# Substitutions in a minibinder against a ZPR1-type zinc finger protein

The target was a zinc finger ZPR1-type domain-containing protein from Sulfolobales, possibly a single domain of it.

Target sequence: MGKLELIYEETLECPICHNKTLLVTDYIYDSGITGKLLLSSSSCSTCGYKVASESPVEVNEEKIIEIKVNNEDDLGTLVYRSGFAMIRIPELGLEDFPGGSSPGEITTIEGILERLIENLKDFGDVSKLEQAMRGDIKFTIIIEDPYGLSFAIKKNITQS

Starting binder sequence: SIENMSQDELIDYLFREFMSIRRMIRRAEREGPKSPLSPAEIARLEGISTPIFFLLVELIEQQ

Here is the predicted structure of the unmutated complex.
Amino acid sequence: MGKLELIYEETLECPICHNKTLLVTDYIYDSGITGKLLLSSSSCSTCGYKVASESPVEVNEEKIIEIKVNNEDDLGTLVYRSGFAMIRIPELGLEDFPGGSSPGEITTIEGILERLIENLKDFGDVSKLEQAMRGDIKFTIIIEDPYGLSFAIKKNITQS
Amino acid sequence: SIENMSQDELIDYLFREFMSIRRMIRRAEREGPKSPLSPAEIARLEGISTPIFFLLVELIEQQ
């Protein structure tokens, strides 16, 4: 049972433009599965500076998440990827490494593919990623998180 | 209104709202200075989408 609690919200001075327009919000997220996370977001309404981060309040064992994407509906799987996690897509030969400039993300599998397309389109052939976006190929998202903070959850498919 | 929705309907509603917000943010990132969205509007959208995501996770896990 997960709970999201807003614990801090304030408008502060932006470190880039120095206007007092940086909105900072902090949440504690307690999923019961991953332990508690401190989720922080900062966005400046004047200059567009933004950063999002997460920090474990608790550290868990390494976790490997395997998400099979067999159809278009699976693209809507919700993903929290911590900033420590690596993403692999073996069928496409892709690895998305964690790093200092790659903060964690809240997204879907579709969103992960869109980000990879945007990041790679100027450096190589993204046609297989585009096929994956359309549901034309089956693939696997593997998330390897050394601190067990990442998770994924498939939205139930209603038949209505 | 949200108060009249079943849990499955609420999940579908929030999912569509989350996806719509994420698509707006991503489009603004692609367009850069040419985006019709101001930095303030983008910051507000980020602040809205985060709690929607975690609410969705909680609702889906309860099923």
């Amino acid at each position: 049972m997960g709970k999201l609690e807003l614990i801090y919200e304030e408008t502060l001075e932006c470190p880039i433009c120095h206007n007092k327009t940086l909105l900072v919000t902090d949440y504690i997220y307690d999923s019961g599965i991953t332990g508690k996370l401190l989720l922080s977001s900062s966005s400046c309404s004047t200059c567009g500076y933004k950063v999002a981060s997460e920090s474990p309040v608790e550290v868990n064992e390494e976790k490997i998440i395997e998400i099979k994407v067999n159809n278009e509906d699976d693209l809507g799987t919700l993903v929290y990827r911590s900033g420590f996690a690596m993403i692999r897509i073996p069928e496409l030969g892709l690895e998305d490494f964690p790093g200092g400039s790659s903060p964690g993300e809240i997204t879907t599998i579709e969103g992960i593919l869109e980000r990879l397309i945007e990041n790679l389109k100027d450096f190589g052939d993204v046609s297989k990623l585009e096929q994956a976006m359309r549901g034309d190929i089956k693939f696997t998202i593997i998330i390897e998180d050394p601190y067990g903070l990442s998770f994924a959850i498939k939205k139930n498919i209603t038949q209505s | 209104s949200i108060e009249n929705m079943s849990q499955d309907e609420l999940i579908d509603y929030l999912f569509r709202e989350f996806m719509s917000i994420r698509r707006m943010i991503r489009r603004a990132e692609r367009e850069g200075p040419k985006s019709p969205l101001s930095p303030a509007e983008i910051a507000r959208l980020e602040g809205i989408s985060t709690p929607i995501f975690f609410l969705l996770v909680e609702l889906i896990e309860q099923q």

Every structure and binding outcome described here was computed, and none was measured.

1. F54M+V57M was, in a word, worse, with much weaker predicted binding than the parent sequence (the best design so far). In the binder's second helix, F54 had lain against target L4, Y29, L39 and I106, and V57 against target F151. The variant could not be placed reliably on the target. Flexible methionines may fit this largely hydrophobic surface less well than a ring and a compact branched side chain.

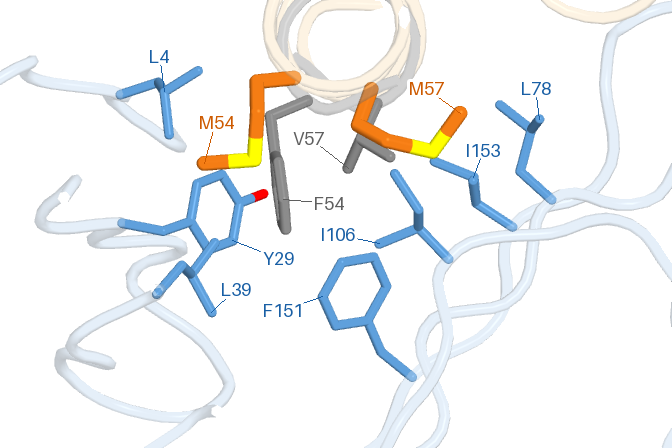
F54M+V57M overlaid on the parent pose near target Y29, L39 and F151, with old side chains gray, new ones orange and target residues blue. Each close-up shows one of several predicted models, with close polar atoms joined by dashes; the description keeps to bonds found in a majority of the models.

2. With F18A+M19L+F53Q, predicted binding fell sharply, and no dependable pose emerged. F18 and M19, in the first helix, had covered target L78, I106, T107 and T108, while F53 had rested on target L78, V79, Y80, I106 and F151. Removing both rings probably left these strand residues poorly covered, although the substitutions were not tested separately.

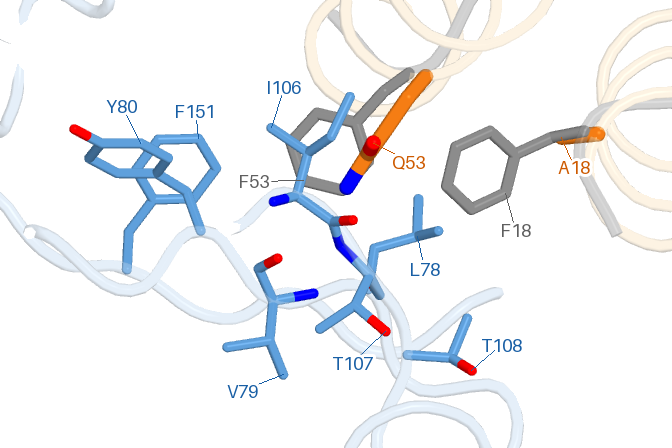
F53Q and F18A overlaid on the parent pose near target L78, Y80, I106 and F151.

3. With P51F+V57W, modelled binding came out far weaker than for the parent sequence. P51 had only grazed target L4 and Y27, whereas V57 had sat against target F151. The pose became uncertain, possibly because one or both large rings crowded the second helix away from the target.

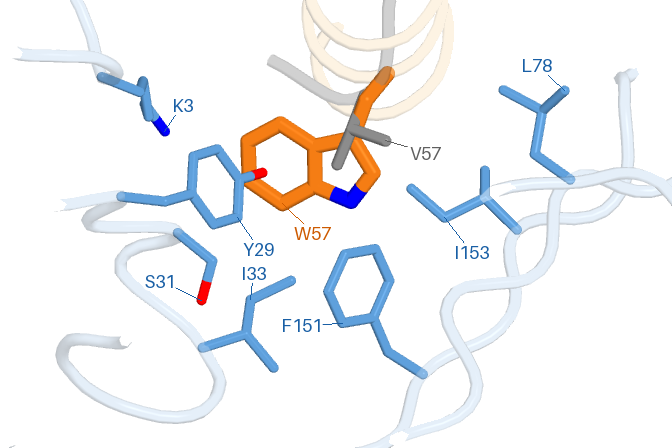
V57W with target Y29, I33, F151 and I153.

4. F18Q+E61D+Q63M yielded a binder predicted to grip the target less firmly. Q18 kept target L78 but lost I106 and T107, D61 left target I153, and the terminal M63 found no stable partner. The binder shifted, with R22 and R26 forming new hydrogen bonds to the target I106 backbone and T108, respectively. These apparently did not compensate for the lost nonpolar packing.

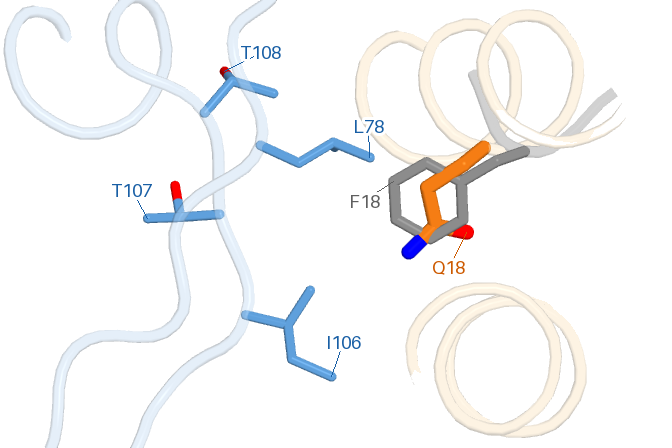
F18Q with target L78, I106, T107 and T108.

5. E29D+P39R gave a binder computed to be about equivalent to the parent sequence, which was retained. The salt bridge from E29 to target K50 disappeared, as did the contact of P39 with target C47 and G48. Neither new residue engaged the target consistently, suggesting that these contacts were dispensable.

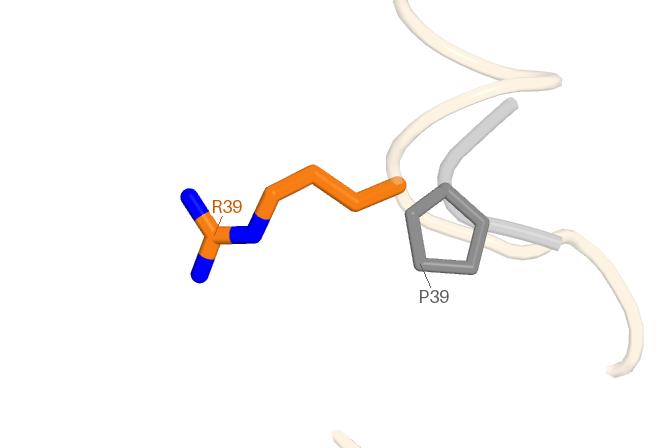
P39R with the parent binder overlaid on the new pose and no target residue near enough to draw.

6. If tested, R23Y+F54I+E61K would be expected to finish far behind the parent sequence. No trustworthy pose was obtained. Tyrosine could not reproduce the salt bridge from R23 to target E110, isoleucine removed the ring beside target Y29 and L39, and lysine reversed the charge next to target I153. Any of these could have contributed.

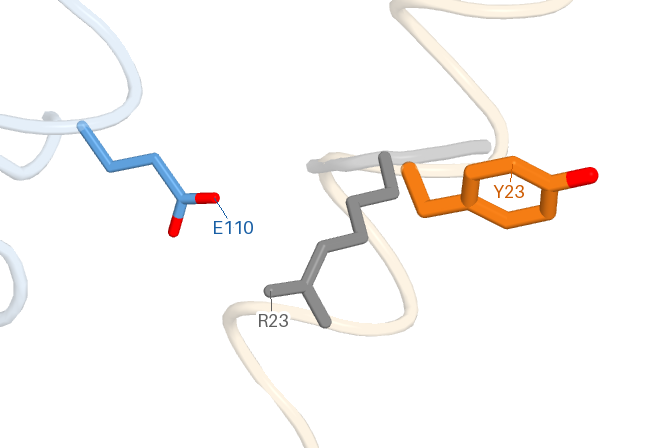
R23Y overlaid on the parent pose beside target E110.

7. The predicted verdict on L56A+E61A was worse. L56 had leaned on target L78 and E61 on target I153, and the variant lacked a well-defined pose. Alanine favors helices but has little reach, so the truncations may have uncovered this end of the hydrophobic surface.

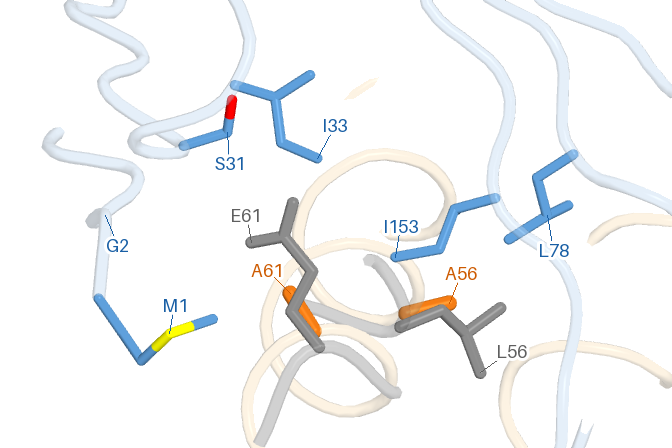
L56A+E61A with target I33, L78 and I153.

8. With I42V+E61D, predicted binding stayed roughly unchanged, and the parent sequence was kept. V42, like I42, only brushed target K50. D61 held on to target I153 and added I33, while binder R30 lost its salt bridge to target E118. This tolerance suggested that E61D was not the main liability in variant 4.

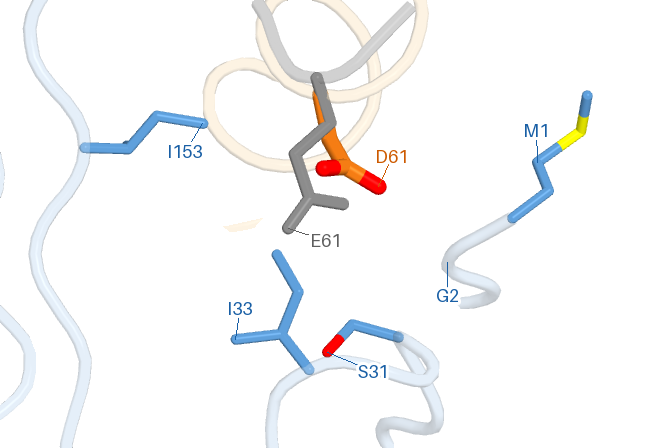
E61D with target S31, I33 and I153.

9. With F15I+T50I+F54W, modelled binding came out much stronger, and this variant became the parent sequence. I15 gave up the contacts of F15 with target L78 and T108, while binder F18 picked up T108. I50 met target I106 as threonine had, but with a wholly nonpolar side chain, plausibly a better match. W54 kept target L39 and exchanged L4, Y29 and I106 for target L37, E54 and F151. Binder D8 also gained a salt bridge to target K155. The benefit could not be assigned to any single substitution.

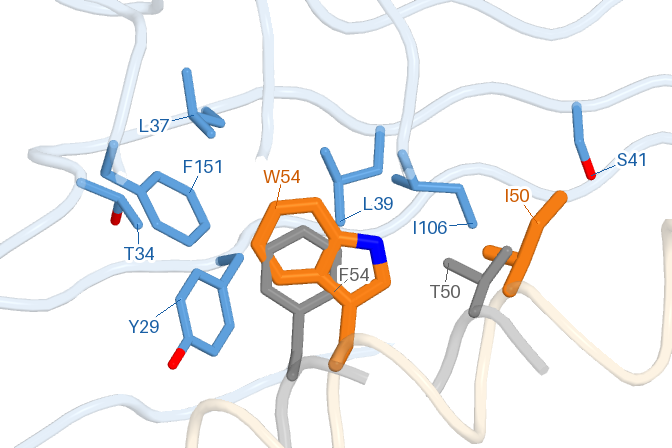
F54W and T50I with target L37, L39, I106 and F151.

10. P51L+W54F yielded a binder predicted to hold the target more firmly still, and it was carried forward. The restored F54 settled against target Y29 and L39. Binder M19 regained target T108, R23 added a salt bridge to target E114, and I60 reached target L78, although several contacts with target K155 were lost. Neither P51 nor L51 touched the target steadily, so any benefit from leucine was probably indirect, perhaps through restoring a backbone hydrogen bond within the helix.

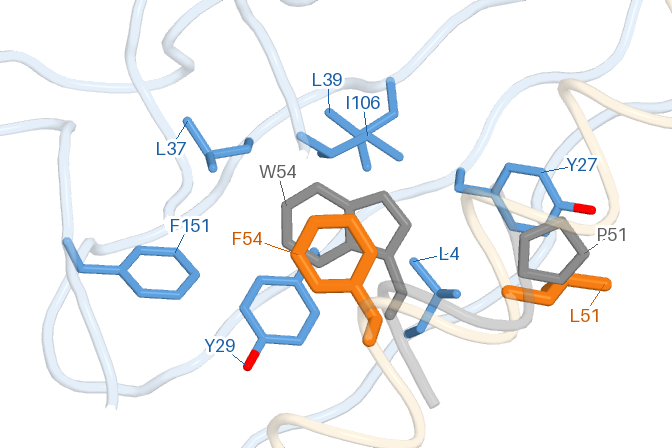
W54F+P51L with target Y27, Y29, L37 and L39.

11. F54W+E61L produced a looser binder in the predictions and was not kept. W54 retained target Y29 and L39 and added L4, L37 and F151, while L61 made closer contact with target I153 than glutamate had. These broader contacts did not explain the decline.

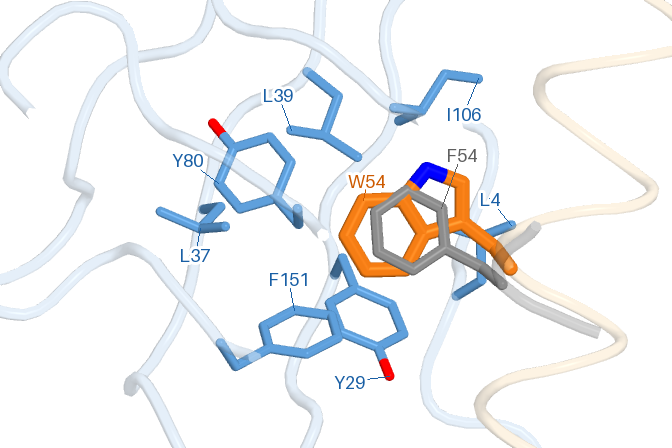
F54W with target L4, Y29, L37, L39 and F151.

12. Q7E+G47E+F54W would likewise be expected to trail the parent sequence. Positions 7 and 47 had no lasting target contact before or after. W54 moved from target Y29 and L39 to T34, L37 and F151, and the M19, R23 and I60 contacts gained in variant 10 were lost. The larger ring may have altered how the helices sat.

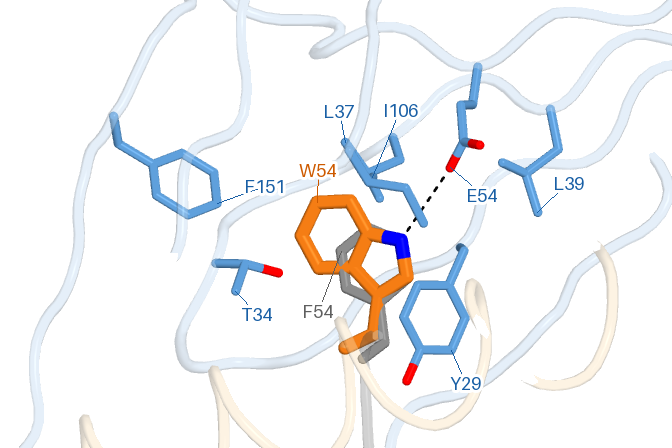
F54W with target Y29, T34, L37, L39 and F151.

13. G47E+E61L was best summed up as neutral for predicted binding, and the parent sequence stood. Unlike glycine, E47 reached the target, with a hydrogen bond to S41, a salt bridge to K50 and contact with A52. L61 lay against target I33 and I153. Because this pair was tolerated, their shared F54W became the likelier cause of the declines in variants 11 and 12.

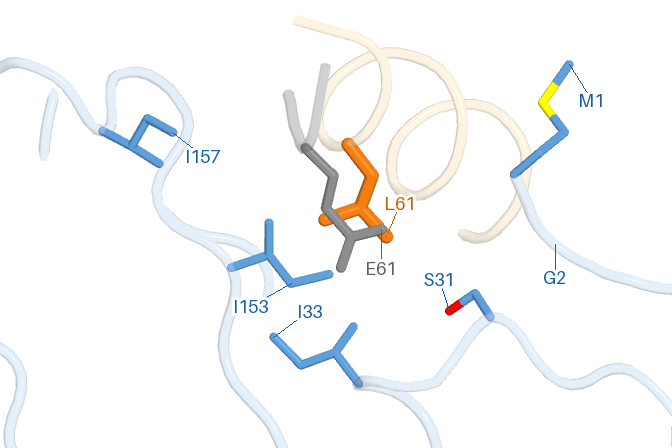
E61L with target I33, I153 and I157.

14. With G47E+F54W+L56A, predicted binding went down. W54 spread across target L4, Y29, L39, Y80, I106 and F151, but A56 hardly reached target L78, and E47 only skimmed target L23. Binder I60 also lost target L78, and the salt bridges from R23 and R30 to target E114 and E118 broke. Extra contact around tryptophan apparently did not offset these losses.

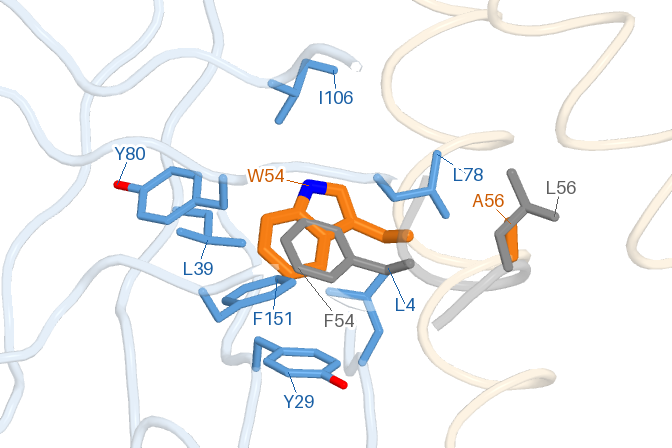
F54W and L56A with target Y29, L39, L78, Y80 and F151.

15. With I11V+R30Q+F54G, computed binding came out weaker than for the parent sequence. V11 touched target K155, and Q30 replaced the salt bridge to target E118 with a hydrogen bond. G54 lost target L39 and scarcely met Y29. The missing ring was a plausible cause, though glycine can also destabilize a helix and the lost charge may have mattered.

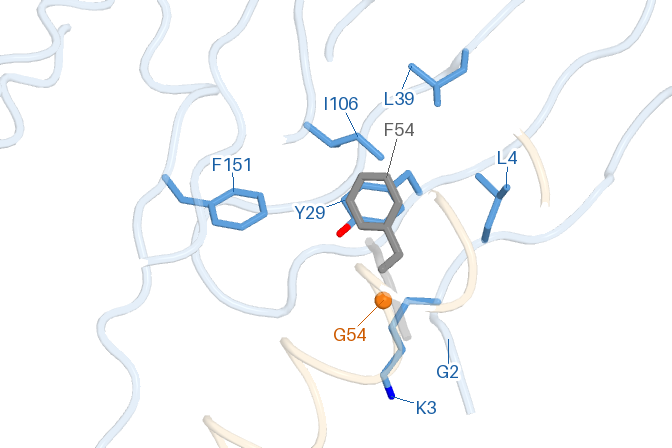
F54G with target L4, Y29, L39 and I106.

16. E46D+S49M+L56E yielded a binder predicted to grip far less firmly, with no convincing pose. E46 had lacked a stable partner, S49 had only grazed target I106, and L56 had covered target L78. Placing a carboxylate against that leucine was probably costly, although the other substitutions could have contributed.

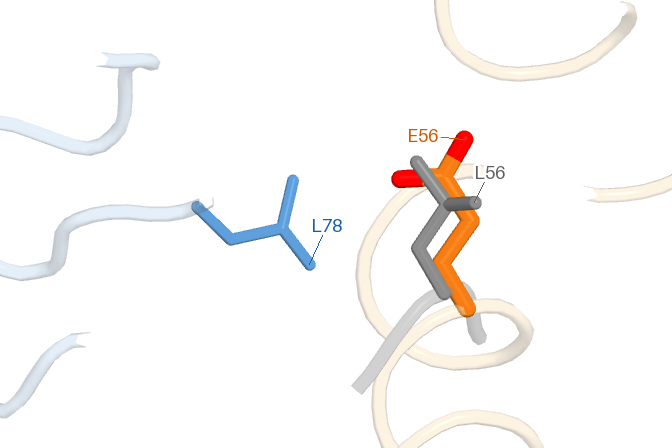
L56E overlaid on the parent pose beside target L78.

The best design overall was variant 10, which differed from the start by F15I+T50I+P51L. It had a confidently modelled interface and much stronger predicted binding than the starting binder.

Final binder sequence: SIENMSQDELIDYLIREFMSIRRMIRRAEREGPKSPLSPAEIARLEGISILIFFLLVELIEQQ

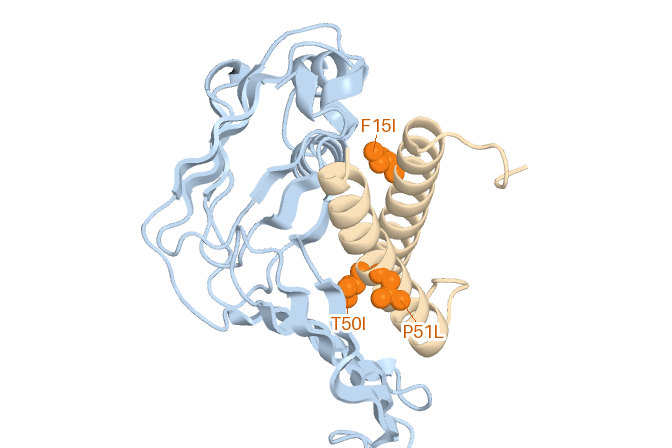
The final complex, with the target pale blue, the binder pale orange and side chains differing from the start as orange spheres.

For this target, the predictions favored nonpolar coverage of the strands. Binder F18 and I50 covered target I106, M19 met target T108, and F53 spanned target L78, V79, Y80, I106 and F151. Binder L56, V57 and I60 extended this surface over target L78 and I153. Position 54, facing target Y29 and L39, appeared to need an aromatic ring. Tryptophan was present in a large predicted gain, but phenylalanine fared better in the final background. Binder I15 and L51 belonged to improved variants, though neither was tested alone.

Around this core, the favored design paired R23, R26 and R30 with the target's acidic helix residues E110, E114 and E118, and D12 with target K155. Changes at binder positions 29, 39, 42, 47 and 61 could be tolerated without a predicted gain. Judging from combined substitutions, the predictions disfavored small or polar replacements at 18 and 56, glutamine at 53, nonaromatic residues at 54 and larger side chains at 57.